A nanobody against a rhodanese domain from Lachnospiraceae

The surface this nanobody covers runs from a strand near the target's N-terminus across neighboring loops and helices, mixing exposed backbone with hydrophobic and charged side chains. The target is a rhodanese domain-containing protein from Lachnospiraceae. All structures and binding effects described here are predicted by computation, and none is measured in a laboratory.

Target sequence: MIKMNIEYISVKSLEEYINNVNAIIIDLRDYSEYKKGHVPNAVNIELENLSRYRRKLDKYKDIVLYCDRGSISLLASRELSKLGYHVINVAGGFHYYKGKISTTTNLLVD

Starting nanobody sequence: QVQLVETGGGLVQPGGSLRLSCAASGFTVSDADFGWARQVPGKGLEWVSYIHLDGSTDYQDSVKGRFTISRDNAKSTVYLQMNSLKPEDTAVYYCATIVFTNGGKTGELSWGQGTQVTVSS

Computed backbone of the complex, before any changes:
Amino acid sequence: MIKMNIEYISVKSLEEYINNVNAIIIDLRDYSEYKKGHVPNAVNIELENLSRYRRKLDKYKDIVLYCDRGSISLLASRELSKLGYHVINVAGGFHYYKGKISTTTNLLVD
Amino acid sequence: QVQLVETGGGLVQPGGSLRLSCAASGFTVSDADFGWARQVPGKGLEWVSYIHLDGSTDYQDSVKGRFTISRDNAKSTVYLQMNSLKPEDTAVYYCATIVFTNGGKTGELSWGQGTQVTVSS
């Protein structure tokens, strides 16, 4: 059993991160699902590609992860937490999310 | 202080049924989401079924129609009814909870000890 503290927020509280400049919201689903609709300002980075972007994540205080139902974000949060990032999971994933939806592709810059 | 104790696992033949129970204590159960996750040896944990504090439920596609999650807040117990069991359902099943505080701004995942389910001829 993993003993790391795994932090969560409700889907309602996710909305408070949408415009937070010190946080990044990462949609871990595949790009085809991201295009159909995603949390506003979320950046699409599939789990297998996270290592390519690690340096760009260093500037964020909070890394908020979601996937469809939470299994993949749980895996990703364990790995990122080992690297020292502050990671927050979204309970129930995108499937449970009932807030605003965006189809704008957002890119992780710098 | 959060305690989750699973019971109901065991050996069952393909096509059989099992009912898992999860007794919860040490927190206000009405403030929590609950779920069942499973771990096949050599693989990661995956959510199998989930029940939100508002009572809504969700299921992994591979178990939808066969498994039913329910909760009884008065008894502080969560259940997983597993029907039409298949060999690929063989795993250690964990009850899990996310207890929310601060209006949902804070939540922490907690696990039970796990119970083995083995589906084999």
């Amino acid at each position: 059993m993993i003993k790391m503290n795994i932090e969560y927020i409700s889907v309602k509280s996710l909305e408070e991160y949408i415009n937070n400049v010190n946080a990044i919201i990462i949609d871990l689903r595949d790009y085809s699902e991201y295009k159909k609709g995603h949390v506003p300002n979320a950046v699409n980075i599939e789990l297998e590609n996270l290592s390519r972007y690690r340096r760009k994540l260093d500037k964020y205080k909070d890394i908020v992860l979601y996937c469809d139902r939470g299994s993949i974000s749980l895996l990703a949060s364990r790995e990122l937490s080992k690297l020292g990032y502050h990671v927050i999971n979204v309970a129930g994933g995108f499937h449970y999310y009932k807030g605003k939806i965006s189809t704008t592709t957002n890119l992780l810059v710098d | 202080q959060v305690q989750l104790v699973e019971t109901g696992g065991g050996l069952v033949q393909p096509g059989g049924s099992l009912r898992l129970s999860c007794a919860a204590s040490g927190f206000t159960v009405s403030d929590a989401d609950f779920g069942w996750a499973r771990q096949v040896p050599g693989k990661g944990l995956e959510w199998v079924s989930y029940i939100h504090l508002d009572g809504s439920t969700d299921y992994q596609d591979s178990v939808k129609g066969r498994f039913t999650i329910s909760r009884d807040n008065a008894k502080s117990t969560v259940y997983l009814q597993m029907n039409s069991l298949k060999p690929e359902d063989t795993a250690v099943y964990y009850c899990a909870t996310i207890v929310f505080t601060n209006g949902g701004k804070t939540g922490e995942l907690s696990w039970g000890q796990g119970t083995q389910v083995t589906v084999s001829s």

Residues are numbered sequentially along each chain, without an antibody numbering scheme. Mutations are always in the binder, and target residues are marked as such. At the outset, the binder's CDR3 loop lies along the target from Asn5 to Ser13, CDR2 meets target Arg69, Gly92, His95 and Tyr96, and framework residues Trp47 and Trp111 rest on target Gly70 and Leu74, respectively. Each variant is made from the current lead, the best design so far, and compared with it.

Carrying Thr106 to Ser and Glu108 to Gln, both in CDR3, the binder is predicted to bind better than the starting design. Residue 106 only grazes target Tyr8 in either form. Glu108 packs against target Asn5, whereas Gln108 lightly touches target Asn5, Ile6 and Glu7. Removing a negative charge near that glutamate may help, although the mutations are not tested separately. This variant becomes the current lead.

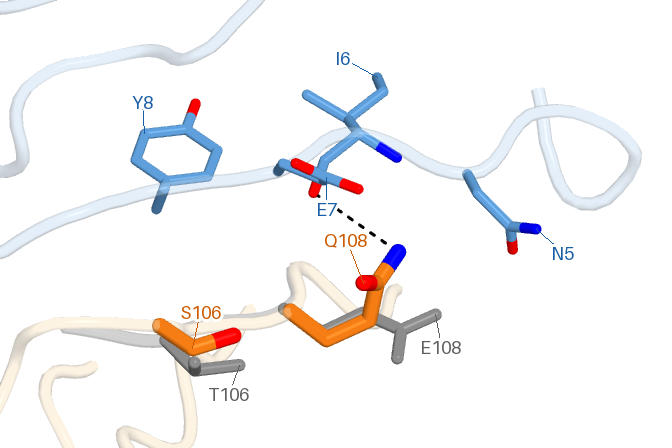
Glu108 to Gln and Thr106 to Ser beside target Asn5, Ile6, Glu7 and Tyr8, with old side chains gray, new ones orange and target residues blue. The close-ups each come from a single predicted structure, whose polar contacts are dashed; the text follows the consensus of the predictions, so the two can differ.

Predicted binding after Tyr50 to Thr in CDR2 and Gly103 to Arg in CDR3 is much weaker. In the lead, Tyr50 skims target Ala91 and Gly92, and Gly103 skims target Ser10 and Ser13. The variant has no reliable bound structure. Losing a broad ring or crowding the loop with arginine could each be responsible.

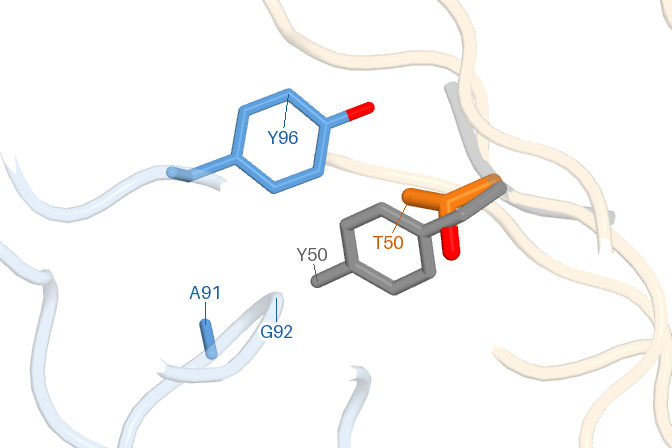
Tyr50 to Thr, overlaid on the lead's pose, near target Ala91, Gly92 and Tyr96.

The combination of Tyr50 to Ile, Phe100 to Leu and Lys105 to Ile is predicted to be strongly affinity-reducing. In the lead's CDR3, Phe100 packs against target Ile9, Ser10 and Ala91, while Lys105 forms a salt bridge with target Glu16 and a backbone hydrogen bond with target Ser13. The variant cannot be placed with confidence. It gives up aromatic surface and a charge pair together, so the cause remains open.

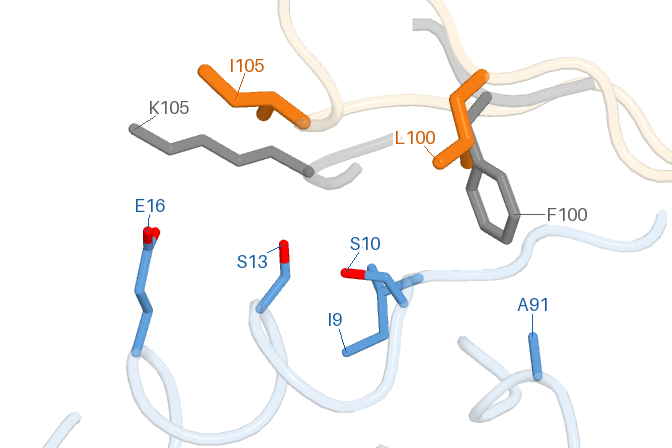
Lys105 to Ile and Phe100 to Leu, overlaid on the lead's pose, near target Ile9, Ser10, Glu16 and Ala91.

With His52 to Val and Lys105 to Trp, the binder is greatly impaired in modelled binding. His52, in CDR2, packs against target Tyr96 in the lead, and no dependable complex emerges for the variant. Valine has less reach than histidine, and tryptophan cannot replace lysine's salt bridge to target Glu16. Either change may contribute.

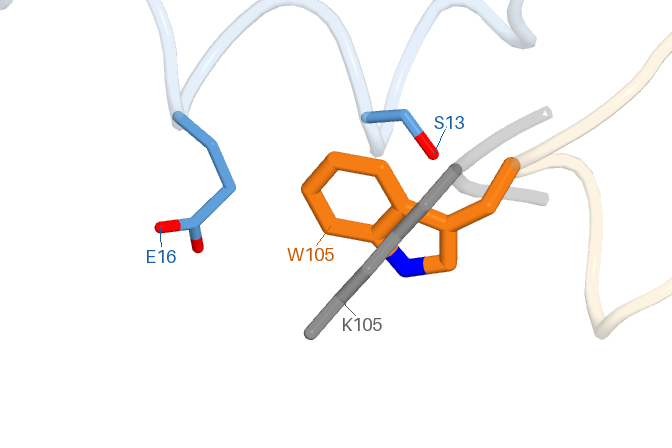
Lys105 to Trp beside target Ser13 and Glu16.

Binding after His52 to Asn, Ser56 to Asp and Thr101 to Lys is predicted to be stronger. Asn52 preserves the packing on target Tyr96. Where Ser56 only brushes that tyrosine, Asp56 packs against it and adds a backbone hydrogen bond. Residue 101, in CDR3, has no steady target contact before or after. Elsewhere, Tyr50 gains packing on target Tyr96, Ile98 gains packing on target Ala91, and Tyr59 makes a backbone hydrogen bond to target Arg69. CDR2 appears to settle more closely around the target's tyrosine, and all three mutations pass into the current lead.

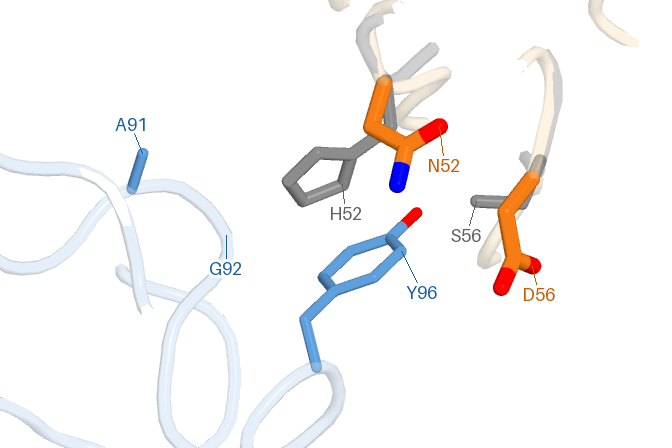
His52 to Asn and Ser56 to Asp near target Ala91, Gly92 and Tyr96.

The model classes Tyr50 to Lys with Asp56 to Met as sharply affinity-reducing. Both original residues pack on target Tyr96, and Tyr50 also covers target Gly92. No trustworthy pose is found for the variant. A flat ring suits the exposed surface of a glycine, and two long, flexible side chains may fit this patch poorly.

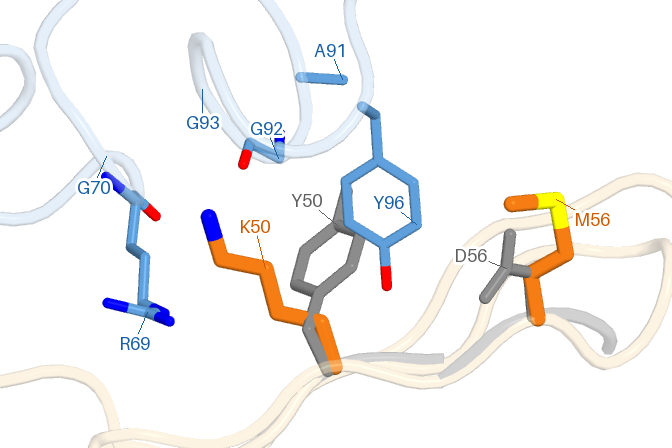
Tyr50 to Lys and Asp56 to Met, overlaid on the lead's pose, near target Arg69, Gly92 and Tyr96.

Carrying Asn52 to His and Asp56 to Ser, the binder is expected to bind far less well. These mutations restore the original CDR2 while leaving Lys101 in place. His52 still packs on target Tyr96, but Ser56 loses the packing and backbone hydrogen bond of Asp56. New contacts from binder Tyr94 and Trp111 to target Ile2, and from Gln108 to target Ile6, do not compensate. The reversal supports Asn52 and Asp56 as a pair, without dividing the credit between them.

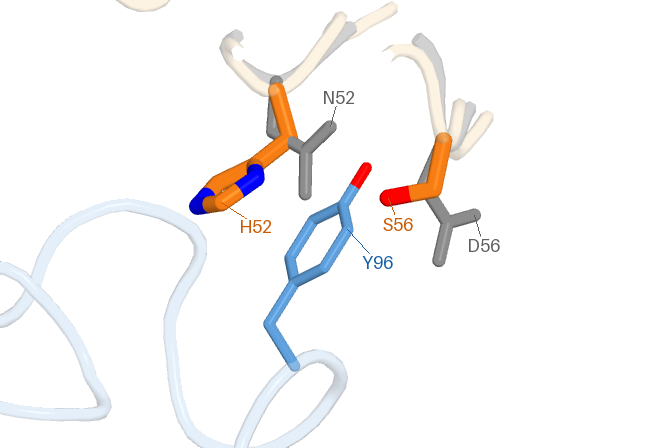
Asp56 to Ser and Asn52 to His around target Tyr96.

Computed binding after Asp56 to Tyr, Tyr59 to Leu and Leu109 to Ile is far weaker. Tyr56 retains the contacts with target Tyr96, but Leu59 loses the backbone hydrogen bond to target Arg69, and Asp58 stops packing on target Tyr96. In CDR3, Leu109 packs on target Ile6, Tyr8 and Leu74 and pairs its backbone with that of Ile6. Ile109 keeps only the packing on Tyr8, which suggests that branching next to the backbone fits this hydrophobic patch badly.

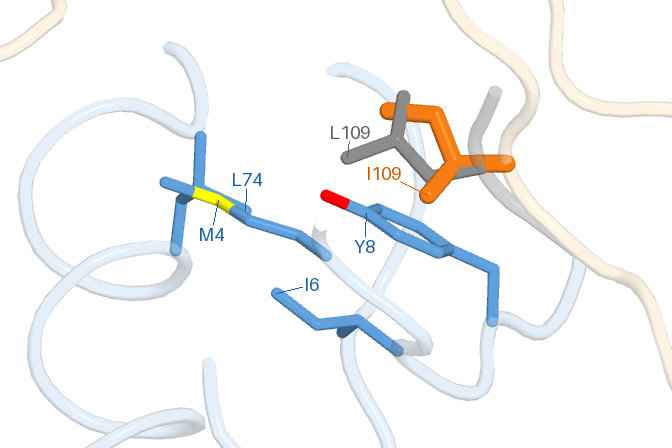
Leu109 to Ile among target Met4, Ile6, Tyr8 and Leu74.

Together, Ile98 to Phe, Ser106 to Asp and Leu109 to Ile are predicted to reduce affinity severely. In the lead, Ile98 packs on target Tyr8 and Ala91, while Ser106 is at the edge of the contact. The variant's position on the target is uncertain. Phenylalanine may be too bulky at 98, and Ile109 may again disturb the packing on the other side of target Tyr8.

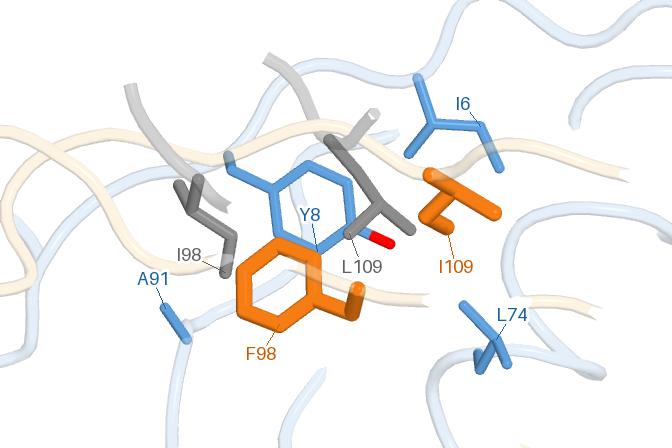
Leu109 to Ile and Ile98 to Phe near target Ile6, Tyr8, Leu74 and Ala91.

With Asp56 to Phe and Gly107 to Thr, the binder is much impaired in predicted binding. Gly107 pairs backbone to backbone with target Tyr8 in the lead, and the variant yields no convincing complex. A side chain at 107 may obstruct that close approach, although replacing Asp56 beside target Tyr96 could also be costly.

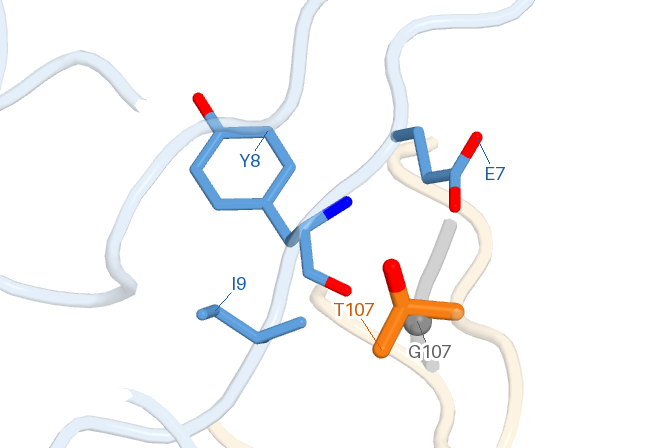
Gly107 to Thr, overlaid on the lead's pose, beside target Glu7, Tyr8 and Ile9.

Modelled binding after Asp33 to Arg in CDR1 and Ser106 to Pro is much weaker. The original residues only graze target Ala91 and Tyr8, respectively, so lost contacts explain little, and the variant has no reliable pose. Proline could distort the backbone next to Gly107, while arginine adds bulk and reverses the charge at 33.

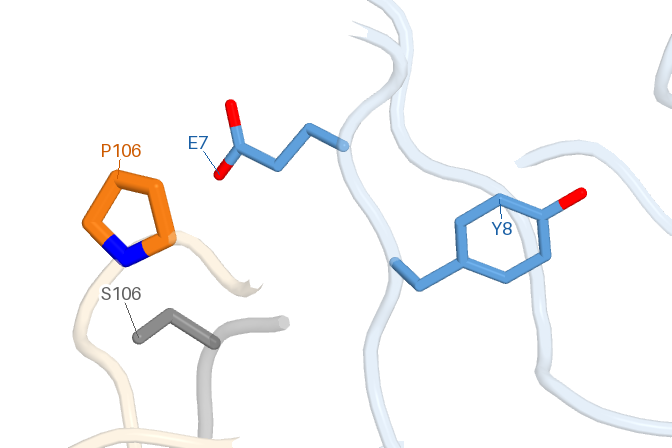
Ser106 to Pro, overlaid on the lead's pose, beside target Glu7 and Tyr8.

The pairing of Tyr59 to Arg with Gly104 to Lys is predicted to be affinity-reducing. Arg59 keeps the backbone hydrogen bond to target Arg69. Gly104 uses its backbone to bond with target Ser10 and Ser13, whereas Lys104 makes no lasting contact. Binder Tyr94 and Trp111 pick up target Ile2, but this apparently does not offset the loosening of the CDR3 tip.

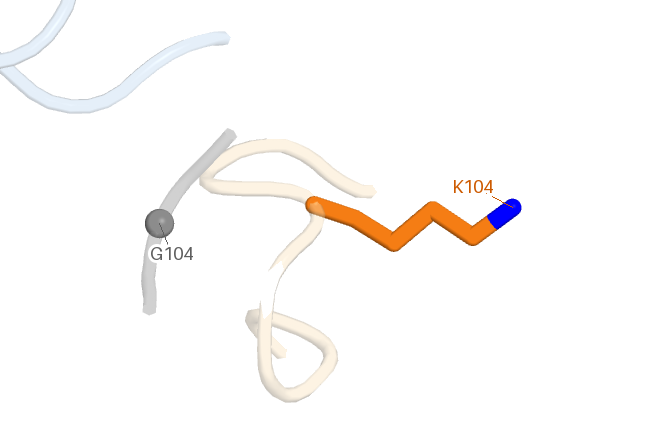
Gly104 to Lys, with the lead overlaid on the new pose and no target residue close enough to draw.

Carrying Gly104 to Ser and Leu109 to Val, the binder is predicted to bind far more poorly. No bound arrangement is well supported. Both positions pair with the target's backbone in the lead, at Ser10 and Ile6. Serine limits the conformations open to glycine, and valine is shorter than leucine and branched like isoleucine, so either anchor may suffer.

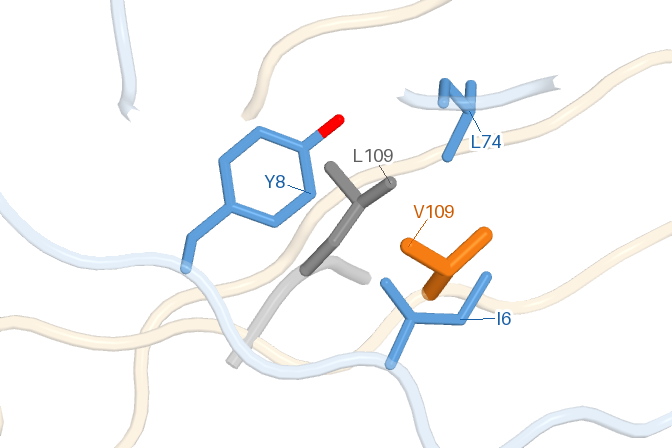
Leu109 to Val near target Ile6, Tyr8 and Leu74.

Predicted binding after Asp58 to Asn, Lys105 to Arg and Ser106 to Asp is about the same. Asn58, in CDR2, loses the salt bridge to target Arg69 but keeps the packing on target Arg69, His95 and Tyr96 and the backbone hydrogen bond to Tyr96. Arg105 preserves the salt bridge with target Glu16, and Asp106 remains peripheral. Unless the effects cancel, shape matters more than charge at 58. Asp106 also now seems an unlikely cause of the earlier loss with Phe98 and Ile109. The current lead is retained.

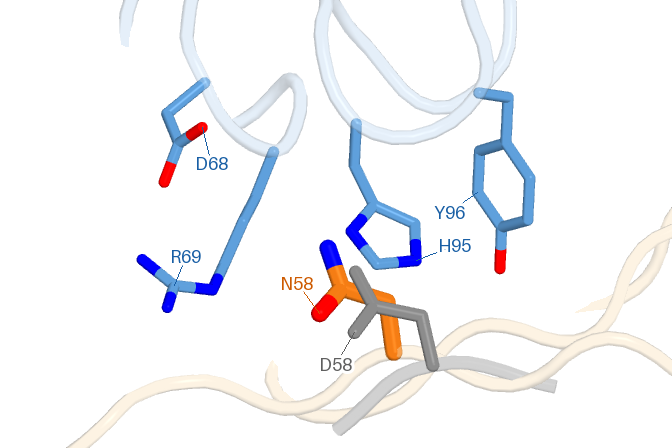
Asp58 to Asn among target Asp68, Arg69, His95 and Tyr96.

The calculations mark Asn52 to Ile, Ser106 to Val and Gln108 to Lys as strongly affinity-reducing. Ile52 still packs on target Tyr96, Val106 still grazes target Tyr8, and Trp111 gains target Ile2. Gln108, which in the current lead forms a hydrogen bond with target Asn5, gives way to a lysine that only brushes Asn5 and Ile6. That lost bond may contribute, but the contacts hardly account for so large a drop.

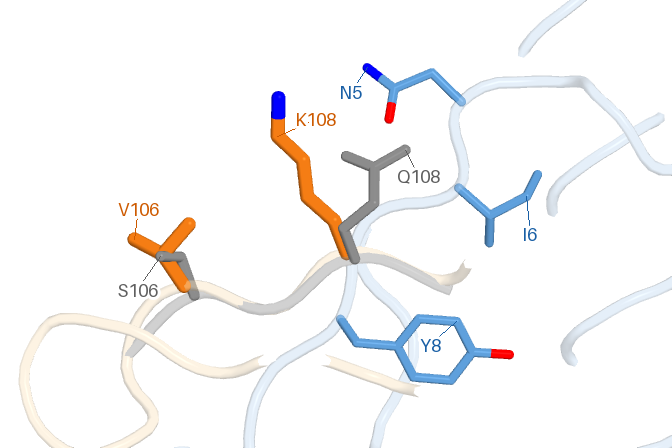
Gln108 to Lys and Ser106 to Val beside target Asn5, Ile6 and Tyr8.

With Gly104 to Lys and Gly107 to Arg, the binder is heavily impaired in computed binding. This time Lys104 keeps the backbone pairing with target Ser10, though it loses target Ser13. Arg107 forms a salt bridge with target Glu7, but the backbone bond to target Tyr8 shifts to Ser106. Lys105 also loses its bond to target Ser13, and Leu109 its packing on target Ile6. The new charge pair seems a poor trade for the loop's fit.

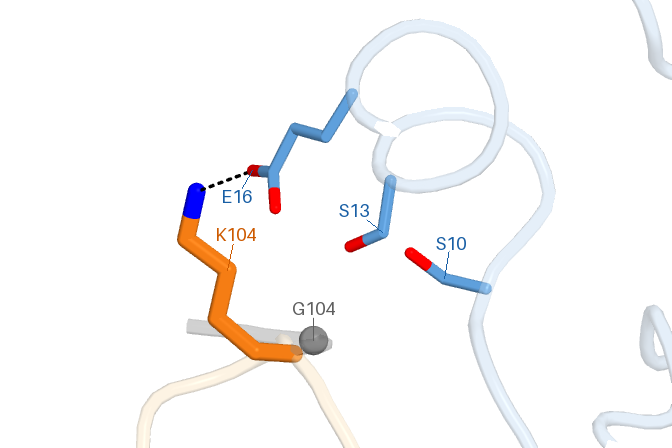
Gly104 to Lys near target Ser10, Ser13 and Glu16.

Binding after Tyr50 to His and Gln108 to Glu is expected to be much weaker. His50 packs on target Tyr96 and forms a hydrogen bond with it, but no longer covers target Gly92. Glu108 loses the hydrogen bond to target Asn5. Trp47 moves from target Gly70 and Ser71 toward target Arg69, and Asp58 loses its backbone bond to target Tyr96. The smaller ring may let this side of the interface slip, although the restored negative charge at 108 could share the blame.

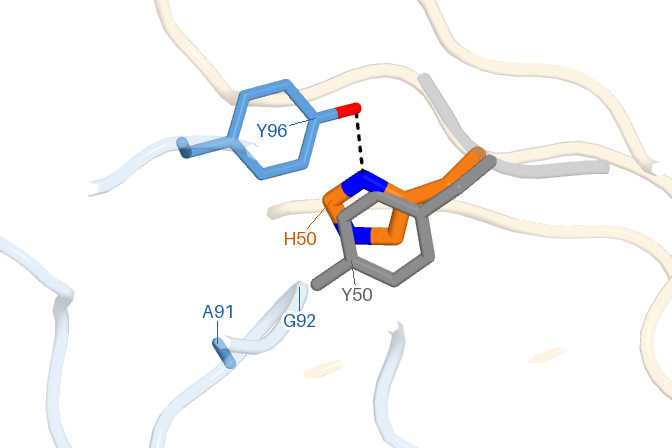
Tyr50 to His near target Ala91, Gly92 and Tyr96.

The combination of Asp33 to Glu and Thr57 to Ile is predicted to be affinity-enhancing. Glu33 grazes target Ala91 just as aspartate does. In CDR2, Thr57 lightly touches target His95 and Tyr96, and Ile57 only Tyr96. The larger changes occur elsewhere: Tyr50 gains a backbone hydrogen bond to target Tyr96, Asp54 forms a salt bridge with target Lys12, and Phe100 trades target Ala91 for Tyr8, while Lys105 loses its bond to target Ser13. The benefit is probably indirect, arising from how the loops sit. Both mutations are kept.

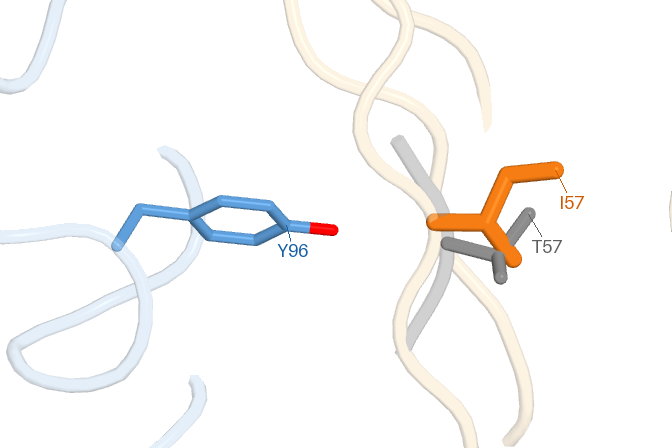
Thr57 to Ile beside target Tyr96.

This last variant is the best overall, with a confidently modelled interface and far stronger predicted binding than the starting nanobody. It carries Asp33 to Glu, His52 to Asn, Ser56 to Asp, Thr57 to Ile, Thr101 to Lys, Thr106 to Ser and Glu108 to Gln.

Final nanobody sequence: QVQLVETGGGLVQPGGSLRLSCAASGFTVSDAEFGWARQVPGKGLEWVSYINLDGDIDYQDSVKGRFTISRDNAKSTVYLQMNSLKPEDTAVYYCATIVFKNGGKSGQLSWGQGTQVTVSS

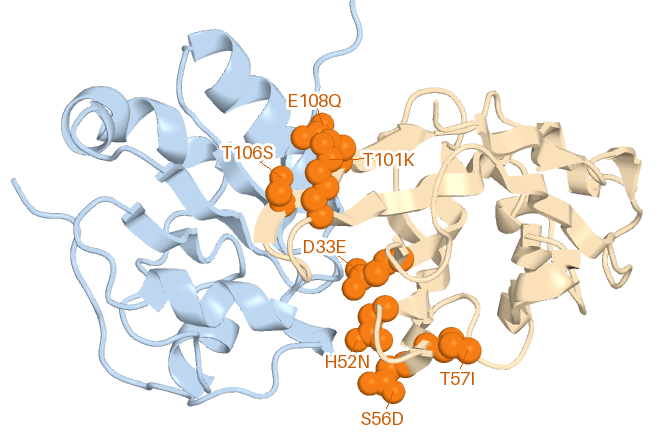
The final complex, with the target pale blue, the binder pale orange and side chains that differ from the start shown as orange spheres.

The predictions favor a binder that holds two regions of this target, though the grouped mutations leave individual preferences as inferences. Along the target's N-terminal strand, they favor close backbone pairing, with glycine at binder positions 104 and 107. Ile98, Phe100 and Leu109 supply hydrophobic packing around target Tyr8, with Leu109 also reaching target Ile6 and Leu74. Position 105 suits lysine or arginine opposite target Glu16, and position 108 suits a neutral amide.

Around target Tyr96, the predictions favor tyrosine at binder position 50 and compact polar residues at 52, 56 and 58. In the final model, binder Asp54 and Asp56 pair with target Lys12 and Lys98, and binder Asp58 and Asp61 with target Arg69, although the charge at 58 appears dispensable. Framework Trp47 and Trp111 complete the interface at target Gly70, Ser71 and Leu74. The changes to avoid, by these predictions, are side chains on the two pairing glycines, isoleucine or valine at 109, replacement of Tyr50, and large hydrophobic residues in place of Asp56 or Lys105.